# A minibinder against an AbiEii/AbiGii nucleotidyl transferase

The target is a nucleotidyl transferase of the AbiEii/AbiGii toxin family, from Pseudomonadota.

Target sequence: MSDGMKQEVLYPLQEAVLARLQAMGNLQFNQSKLCGGTALSRCWMGHRLSYDLDFFLPHGFKAADMAAALKKSGIAYETKDIVDDPRKANQLHGYVLHGGQRLKVSFVEDTYFETFPSVDMPFGSLTVRTEKIPGLYHRKLRTVAGSGADGDSFEGGRQKARDLFDLHVLSSSFMPIRDFMAALPYSFPSDAFDNGLANMPWLELMDELGEIVCDPKWDIAKDVSFLQDALYSQIGASAVLDDIWREAEREPEPPQGKRRRVPEQEGPTR

Starting binder sequence: MRKTMEEMIEILEADPKLQANFDRYVREQMGEEAEGFSLSAFRAGLSPVDEDDTELSLRAFFANYEERRR

Co-folded model of the target and the binder:
């Protein structure tokens, strides 16, 4: 398993696998975007180690065609799940075998593929097509809300722990959850998110949270009680905006007041 | 109907207190990544926050602002 792997082994493995995938010259793969925790960490935030390569594909993706492309290209791929069904998101989940190591690599058809623009980002010595933080963020929210286009989002305690950890990082360093939901170009089911968060098996996630390898400034979020309280504080209000409006409402009209120290002037009063 | 990015910016530029609240919002929510952010810096092409993230912040800010006025 790639989980628990040290960065000095993991990152070269991820880069070697990505390079082999890019070398396929495959049309479907060339349309894909790297998303999930690995994109969030390696391309944007650097907040924790992330292991899997999760690729999202536009409508029309065929998992059987991707499996065939991997085989044709000589990429040893151990298939764990394959779905080609017009009623579901087509998807291929499995492990690339490389240099005696296994790396989980997934390909998922995505309803929201066109909602957020692509961007090219460094990935070690390579360049990878990915999304900016908002594209990665909304997928984490949808995972908690339980509308699983993501094949593994609620399957394991490790994935749940990492998704919740990531949401804390995102909500405290990019945009609070409710603010972000309100800024989305579609109506997000906020009650489904609230219910998903309330129904999380928090006590069972304690060990998986402890296994996260992260920047020391995020160590506090590995404490299940802290993480639960931090995320629950996101359900009802935008603390940042509420504070700004509260302070703005308390400003006295004429001291003009704390902004400049000029002789008194005839200004409107509030 | 959603306001355009330019419409939101024009509202802020016409109201210095509201603009200052928006500038503070972006800096507080993004922390170090938004150090030095202001709408004026954004207009001048000097902003540490790119156009897409600025638009997202405008939408979050105005969604909240408009709800408070109801």
């Amino acid at each position: 398993m790639s989980d628990g792997m040290k960065q000095e082994v993991l990152y070269p493995l991820q880069e070697a696998v990505l390079a082999r995938l890019q070398a396929m010259g495959n049309l479907q793969f060339n349309q894909s975007k790297l998303c999930g925790g690995t994109a969030l960490s390696r391309c944007w935030m650097g907040h924790r180690l992330s292991y899997d390569l999760d690729f999202f594909l536009p409508h029309g993706f065929k998992a059987a065609d991707m499996a065939a492309a991997l085989k044709k290209s000589g990429i040893a791929y151990e298939t764990k799940d394959i779905v080609d069904d017009p009623r579901k998101a087509n998807q291929l989940h499995g492990y690339v075998l490389h240099g005696g190591q296994r790396l989980k690599v997934s390909f998922v058809e995505d309803t929201y593929f066109e909602t957020f623009p692509s961007v090219d980002m460094p990935f070690g010595s390579l360049t990878v097509r990915t999304e900016k933080i908002p594209g990665l963020y909304h997928r984490k929210l949808r995972t908690v809300a339980g509308s699983g286009a993501d094949g593994d989002s609620f399957e394991g305690g490790r994935q749940k722990a990492r998704d919740l950890f990531d949401l804390h990082v995102l909500s405290s360093s990019f945009m609070p959850i409710r603010d972000f939901m309100a800024a989305l170009p579609y109506s997000f089911p906020s009650d489904a998110f609230d219910n998903g968060l309330a129904n999380m098996p928090w006590l069972e996630l304690m060990d998986e949270l402890g296994e996260i390898v992260c920047d020391p400034k995020w160590d506090i979020a590995k404490d299940v009680s802290f993480l639960q309280d931090a995320l629950y504080s996101q359900i009802g209000a935008s603390a940042v905006l509420d504070d700004i409006w509260r302070e703005a409402e308390r400003e006295p009209e004429p001291p003009q007041g704390k902004r400049r120290r000029v002789p008194e002037q005839e200004g409107p009063t509030r | 109907m959603r306001k355009t990015m330019e419409e939101m910016i024009e509202i802020l530029e016409a109201d210095p207190k509201l603009q200052a609240n928006f500038d503070r919002y972006v800096r507080e929510q993004m922390g170090e990544e938004a150090e030095g952010f202001s709408l004026s810096a954004f207009r001048a092409g000097l902003s540490p926050v790119d156009e897409d993230d600025t638009e997202l912040s405008l939408r979050a800010f105005f969604a909240n602002y408009e709800e408070r006025r109801r």

All structures and binding outcomes here are predictions, with no experimental measurement behind them.

## Around target Trp245 and Ala182

We begin with p.Met30Asn/p.Tyr65Met, made on the starting design, which serves as the template. Binder Met30, in helix 2, rests against target Phe174, and binder Tyr65, in helix 4, lies against target Trp245. The change is predicted to hurt binding badly, so the template stays. The variant cannot be placed reliably on the target, leaving no new contacts to read. Asparagine is a short, polar partner for a phenyl ring, and methionine gives up ring-to-ring contact, but either edit could be responsible.

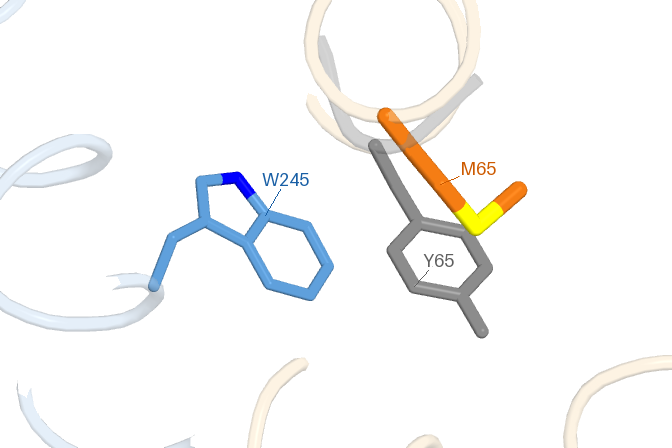
The p.Tyr65Met edit beside target Trp245, with the old side chain in gray, the new one in orange and the target in blue. Each close-up shows one of several predicted models, with close polar atoms joined by dashes; only those that persist from model to model count as bonds in the text.

In p.Arg2Phe/p.Arg68Tyr, both ends of the binder change. Arg2, in a loop, hydrogen-bonds to the backbone of target Ala182 and Leu184, while Arg68, in helix 4, leans on target Trp245 and forms a salt bridge with Glu249. Carrying these edits, the binder is expected to attach far less firmly, and neither is kept. No dependable binding mode emerges. Phenylalanine has no side-chain hydrogen-bond donor and tyrosine no positive charge, so lost polar anchoring is a plausible cause.

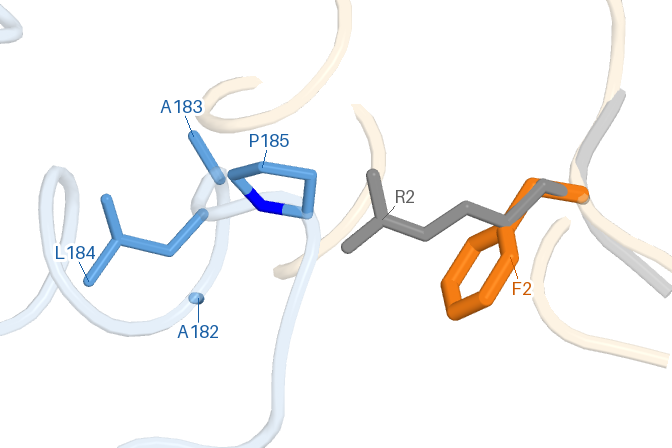
The p.Arg2Phe edit laid onto the template's pose, near target Ala182, Ala183, Leu184 and Pro185.

Next comes p.Leu18Met/p.Ala63Ile. Binder Leu18, in helix 2, sits against target Trp245, and Ala63, in helix 4, only grazes target Ala182. One would expect this variant to bind much more weakly than the template, which stands. Its position on the target is uncertain, and the old contacts do not explain so large a loss. A more flexible chain at 18 or a bulky, β-branched one at 63 might disturb the fit.

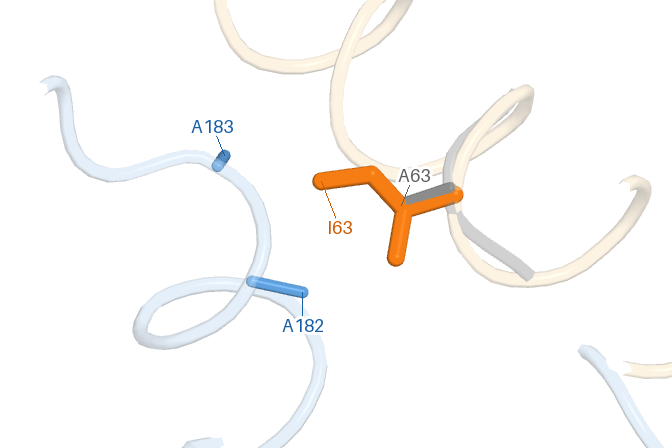
The p.Ala63Ile edit laid onto the template's pose, beside target Ala182 and Ala183.

The p.Tyr25Ile/p.Tyr65Trp variant replaces two tyrosines. Binder Tyr25, in helix 2, hydrogen-bonds to target Asp179 and nestles against Val240, Leu241 and Ile244, while Tyr65 meets target Trp245. The change is predicted to hurt binding severely and is dropped. Again the complex has no trustworthy arrangement. Isoleucine is hydrophobic but cannot hydrogen-bond to Asp179, and the larger indole at 65 may fit poorly; the two effects cannot be separated.

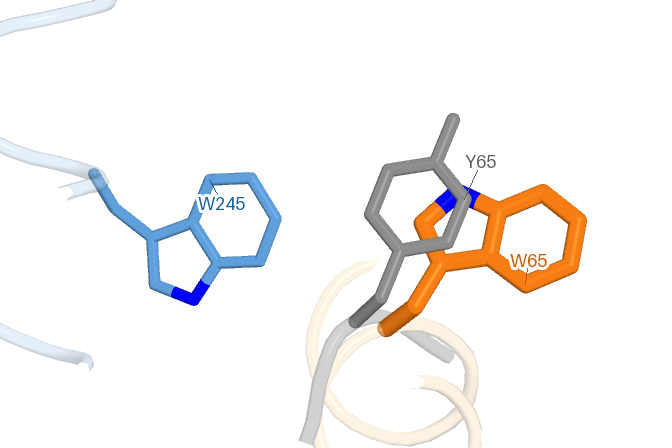
The p.Tyr65Trp edit laid onto the template's pose, next to target Trp245.

## The Phe174 and Met175 surface

In p.Gln29Ser/p.Ser57His, the old Gln29 of binder helix 2 makes a backbone-to-backbone hydrogen bond with target Phe174 and touches Pro176. Ser57, in helix 4, just brushes target Met175. With these edits, the binder is expected to attach far more firmly, and the variant becomes the template.

Ser29 keeps the backbone bond but gives up the Pro176 contact. His57 hydrogen-bonds to the backbone of target Phe174 and lies against both Phe174 and Met175. An imidazole offers a flat face and a polar edge together, reaching surface that serine could not. That makes His57 the tempting explanation, although the smaller residue at 29 may also contribute.

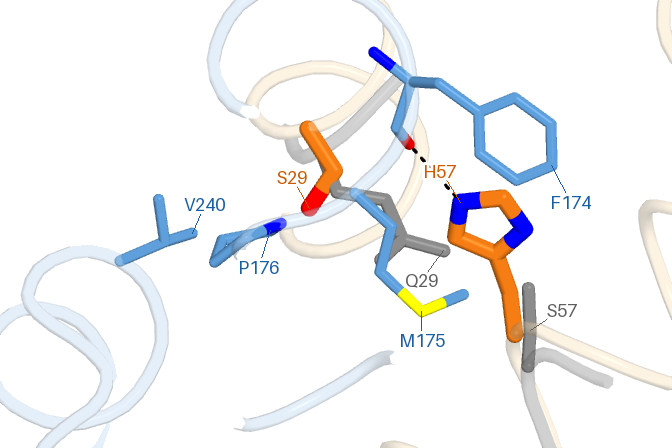
The p.Gln29Ser/p.Ser57His edits with target Phe174, Met175, Pro176 and Val240.

The next variant is p.Arg2Gly/p.Leu56Arg. In this template, binder Arg2 only skims target Ala183, Leu184 and Pro185. Leu56, in helix 4, is surrounded by target Pro134, Phe174, Met175, Phe180 and Ala183. One would expect much weaker binding than with the template, so the variant is set aside. It finds no convincing seat on the target. I suspect the charge introduced into a nonpolar pocket, though this pair alone cannot clear the glycine.

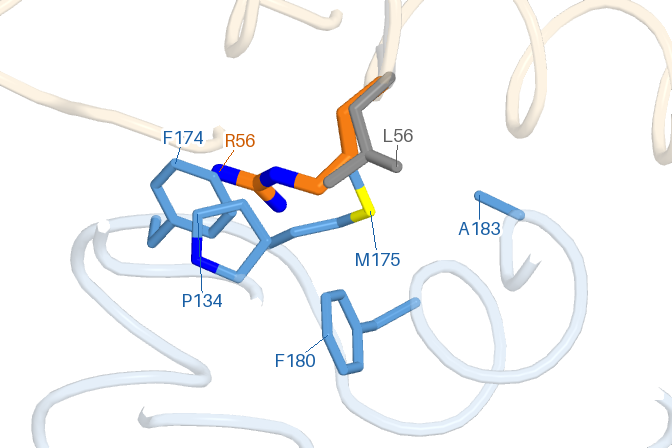
The p.Leu56Arg edit laid onto the template's pose, among target Pro134, Phe174, Met175, Phe180 and Ala183.

## Helix 4 along the target

With p.Phe61Trp/p.Arg68Glu we return to target Trp245. Binder Phe61 contacts it and target Leu241, while Arg68 contacts it and pairs with target Glu249. The change is predicted to hurt binding greatly, and the template is unchanged. The docking is too uncertain to yield contacts. Glutamate would put like charges together where the salt bridge was, and tryptophan may crowd the space phenylalanine fills. Both variants that remove Arg68 fare poorly, but each carries another edit.

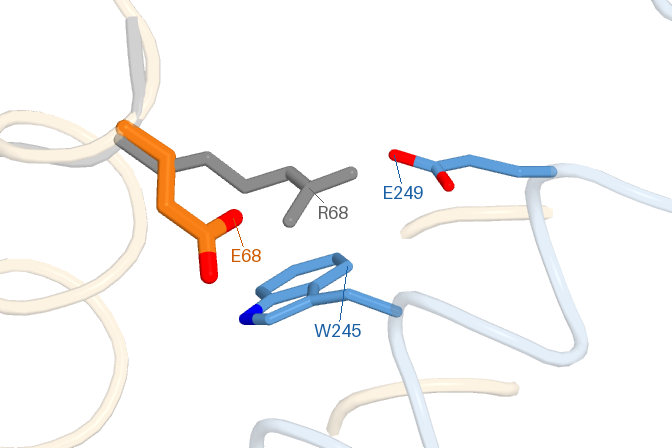
The p.Arg68Glu edit laid onto the template's pose, facing target Trp245 and Glu249.

The single edit p.Leu56Lys replaces the binder leucine enclosed by target Pro134, Phe174, Met175, Phe180 and Ala183. Carrying it, the binder is expected to attach much less firmly, and leucine stays. No reliable complex is obtained, and here one position accounts for the loss. Lysine's amino group would probably have to shed water with no acidic partner among those residues, a penalty that would apply to arginine too.

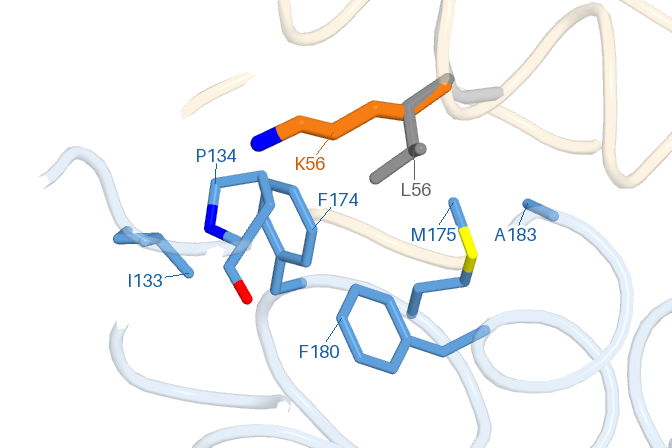
The p.Leu56Lys edit laid onto the template's pose, with target Ile133, Pro134, Phe174, Met175, Phe180 and Ala183.

In p.Asp15Asn/p.Asn64Ser, binder Asp15 is a loop residue in marginal contact with target Arg259. Asn64, in helix 4, touches target Leu241 and hydrogen-bonds to Trp245. One would expect this variant to bind more tightly than the template, which it now replaces.

Ser64 retains the bond to Trp245 without touching Leu241, Asn15 has no persistent partner, and binder Asn21 loses its contact with Trp245. The contacts therefore do not explain the gain. Serine may make the same bond with less crowding, or removing the charge at 15 may matter.

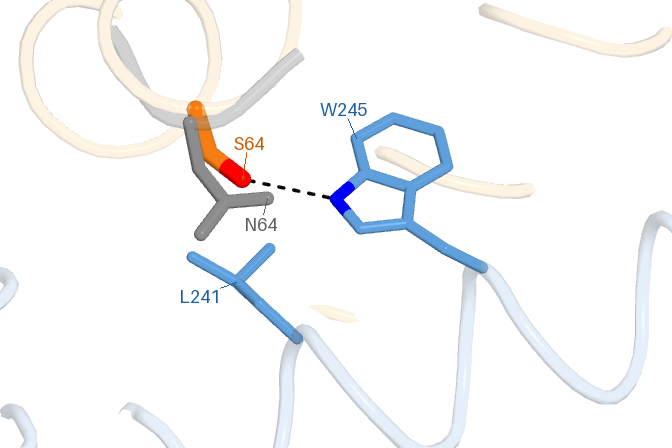
The p.Asn64Ser edit beside target Leu241 and Trp245.

## Either side of target Phe174

The p.Ser29Leu edit alters the binder residue whose backbone hydrogen-bonds to that of target Phe174. The change is predicted to hurt binding heavily, so serine is retained. Leu29 reaches target Pro176 and Val240, but the backbone bond disappears. Binder Ser64 picks up target Leu241, while Tyr25 no longer presses against target Asp179. Glutamine kept the backbone bond, so length alone is unlikely to be the trouble. More probably, seating a branched hydrophobic group here pulls the main chain out of register, and the added contact does not repay that.

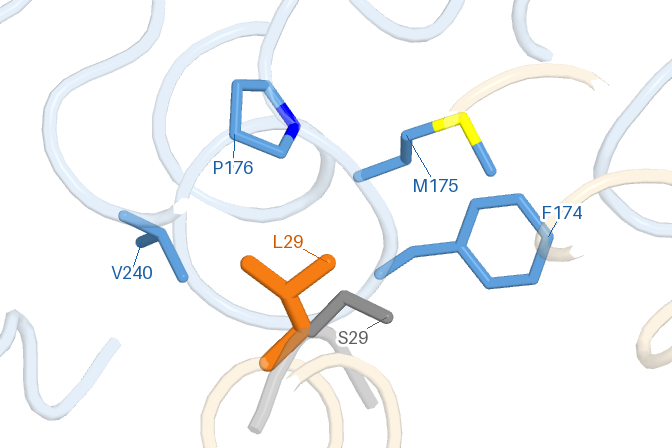
The p.Ser29Leu edit with target Phe174, Met175, Pro176 and Val240.

Another single edit, p.Asp53Tyr, concerns a residue of binder helix 4 that rests against target Phe174. With it, the binder is expected to attach more firmly, and this becomes the template. Tyr53 spreads across target Lys132, Ile133, Pro134 and Phe174 and hydrogen-bonds to the Ile133 backbone. Elsewhere, binder Asp50 settles against target Lys132, and Tyr65 gains target Pro263. The gain belongs to this edit, probably because a ring covers this largely nonpolar surface better than a carboxylate does, while the hydroxyl finds a main-chain partner.

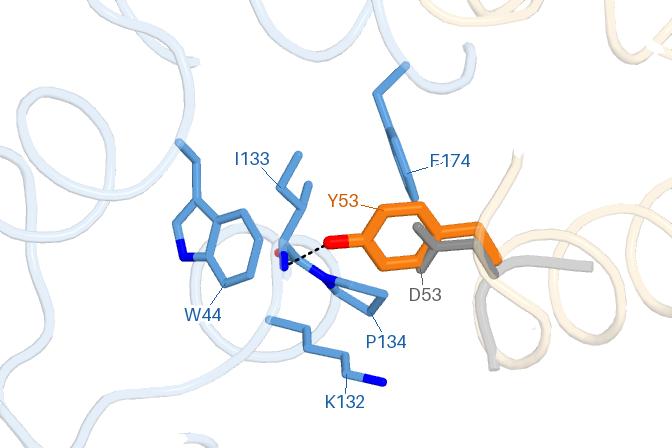
The p.Asp53Tyr edit with target Trp44, Lys132, Ile133, Pro134 and Phe174.

## The target helices bearing Asp179 and Ile244

In p.Tyr25Asn/p.Tyr65Trp, the same two tyrosines change again. Binder Tyr25 hydrogen-bonds to and lies against target Asp179, alongside Val240, Leu241 and Ile244. Tyr65 now touches target Trp245, Pro263 and Glu264. One would expect far weaker binding than with the template, and both tyrosines stay.

The binder shifts on the target. Asn25 scarcely reaches Leu241, and Trp65 leaves Trp245 for target Gly267, Pro268 and Thr269. Binder Arg24, Asp50 and His57 lose their packing with target Ile244, Lys132 and Phe174, respectively. Neither isoleucine nor asparagine offers tyrosine's combination of reach, ring and hydroxyl, which may explain both results at 25. However, both came with Trp65, an equally possible cause.

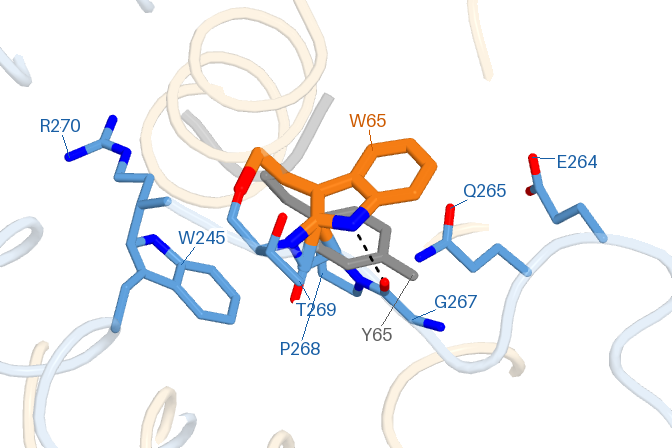
The p.Tyr65Trp edit with target Trp245, Glu264, Gly267, Pro268 and Thr269.

The p.Arg24His/p.Leu56Asn variant edits both contacting helices. Binder Arg24 lies along target Ile244 and forms a salt bridge with Glu247, and Leu56 fills the pocket around target Phe174 and Phe180. The change is predicted to hurt binding sharply and is not carried forward. No settled binding geometry results. Histidine is shorter than arginine and mostly uncharged, which would weaken the ion pair. Asparagine is close to leucine in size but polar, consistent with a pocket that disfavors polar groups, though only lysine was tried alone.

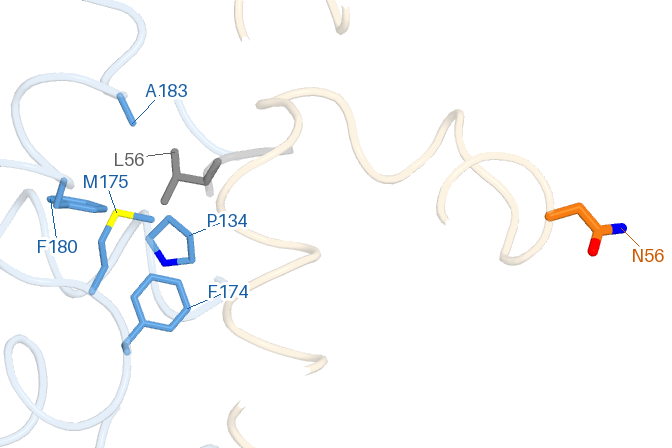
The p.Leu56Asn edit laid onto the template's pose, among target Pro134, Phe174, Met175, Phe180 and Ala183.

In p.Ser29Asn/p.Arg59His, binder Ser29 holds the backbone bond to target Phe174, and Arg59, in helix 4, touches target Ala183. Carrying these edits, the binder is expected to attach about as firmly as before, and the template is kept. Asn29 preserves the bond and adds target Met175, while His59 still meets Ala183. Binder Arg2 and Asp52 gain packing with target Pro185 and Lys132, whereas Tyr25 and Tyr65 lose theirs with target Asp179 and Pro263. Keeping the backbone bond may be what separates asparagine from leucine at 29, although opposing effects of the two edits could also cancel.

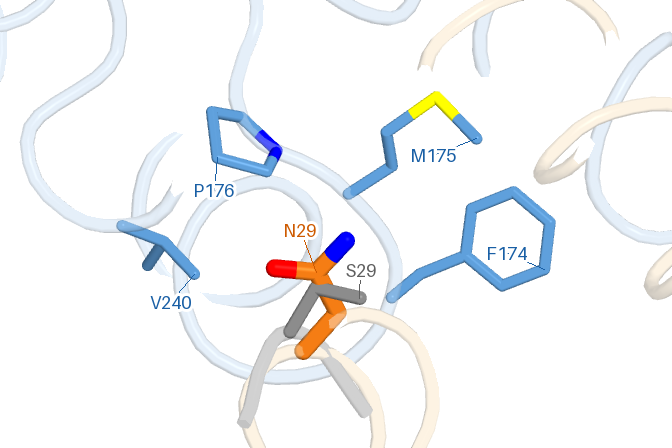
The p.Ser29Asn edit with target Phe174, Met175, Pro176 and Val240.

With p.Asn21Arg/p.Ala60Phe, both side chains grow. Binder Asn21, in helix 2, touches target Ile244, and Ala60, in helix 4, sits against target Met175 and Asp179. One would expect this variant to bind much more weakly than the template, so it is discarded. Its placement is unresolved. Where a methyl group already reaches the target, a phenyl ring probably has no room, though arginine beside Ile244 may also be costly.

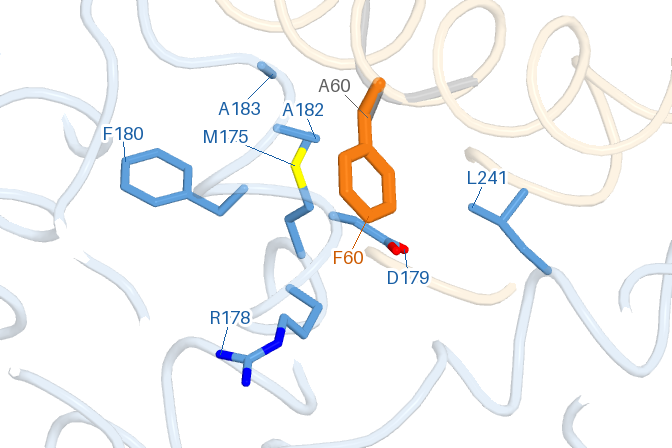
The p.Ala60Phe edit laid onto the template's pose, near target Met175, Asp179, Phe180 and Leu241.

## The interface as a whole

The best design carries p.Asp15Asn/p.Gln29Ser/p.Asp53Tyr/p.Ser57His/p.Asn64Ser. It is predicted to bind far better than the starting design, and its interface is modelled with confidence.

Best binder sequence: MRKTMEEMIEILEANPKLQANFDRYVRESMGEEAEGFSLSAFRAGLSPVDEDYTELHLRAFFASYEERRR

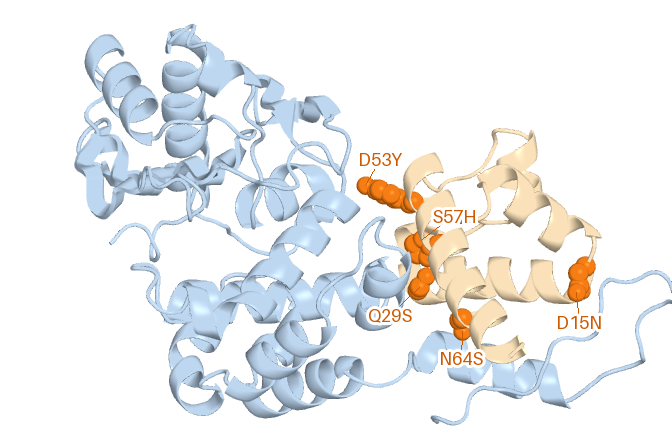
The whole final complex, with the target in pale blue, the binder in pale orange and side chains that differ from the start as orange spheres.

The predictions favor a binder that covers the surface around target Phe174 while satisfying the nearby backbone. That means a hydrophobic leucine at binder position 56, a tyrosine at 53 reaching target Ile133, and a histidine at 57 paired with a small polar residue at 29 that keeps the backbone bond to Phe174. Binder Met30 adds nonpolar cover, and Asp50 and Asp52 pair with target Lys132.

Along the target helix bearing Trp245, the favored design keeps binder Leu18, Tyr25, Phe61 and Tyr65 for packing, a small hydrogen-bonding serine at 64, and arginines at 24 and 68 opposite target Glu247 and Glu249. The evidence here comes from paired edits, so individual contributions are less certain.

The clearest things to avoid are lysine at binder position 56 and leucine at 29, each predicted to be very damaging alone. More tentatively, the predictions disfavor other polar residues at 56, added bulk at 60, 61, 63 or 65, and the loss of Tyr25 or of either salt-bridging arginine.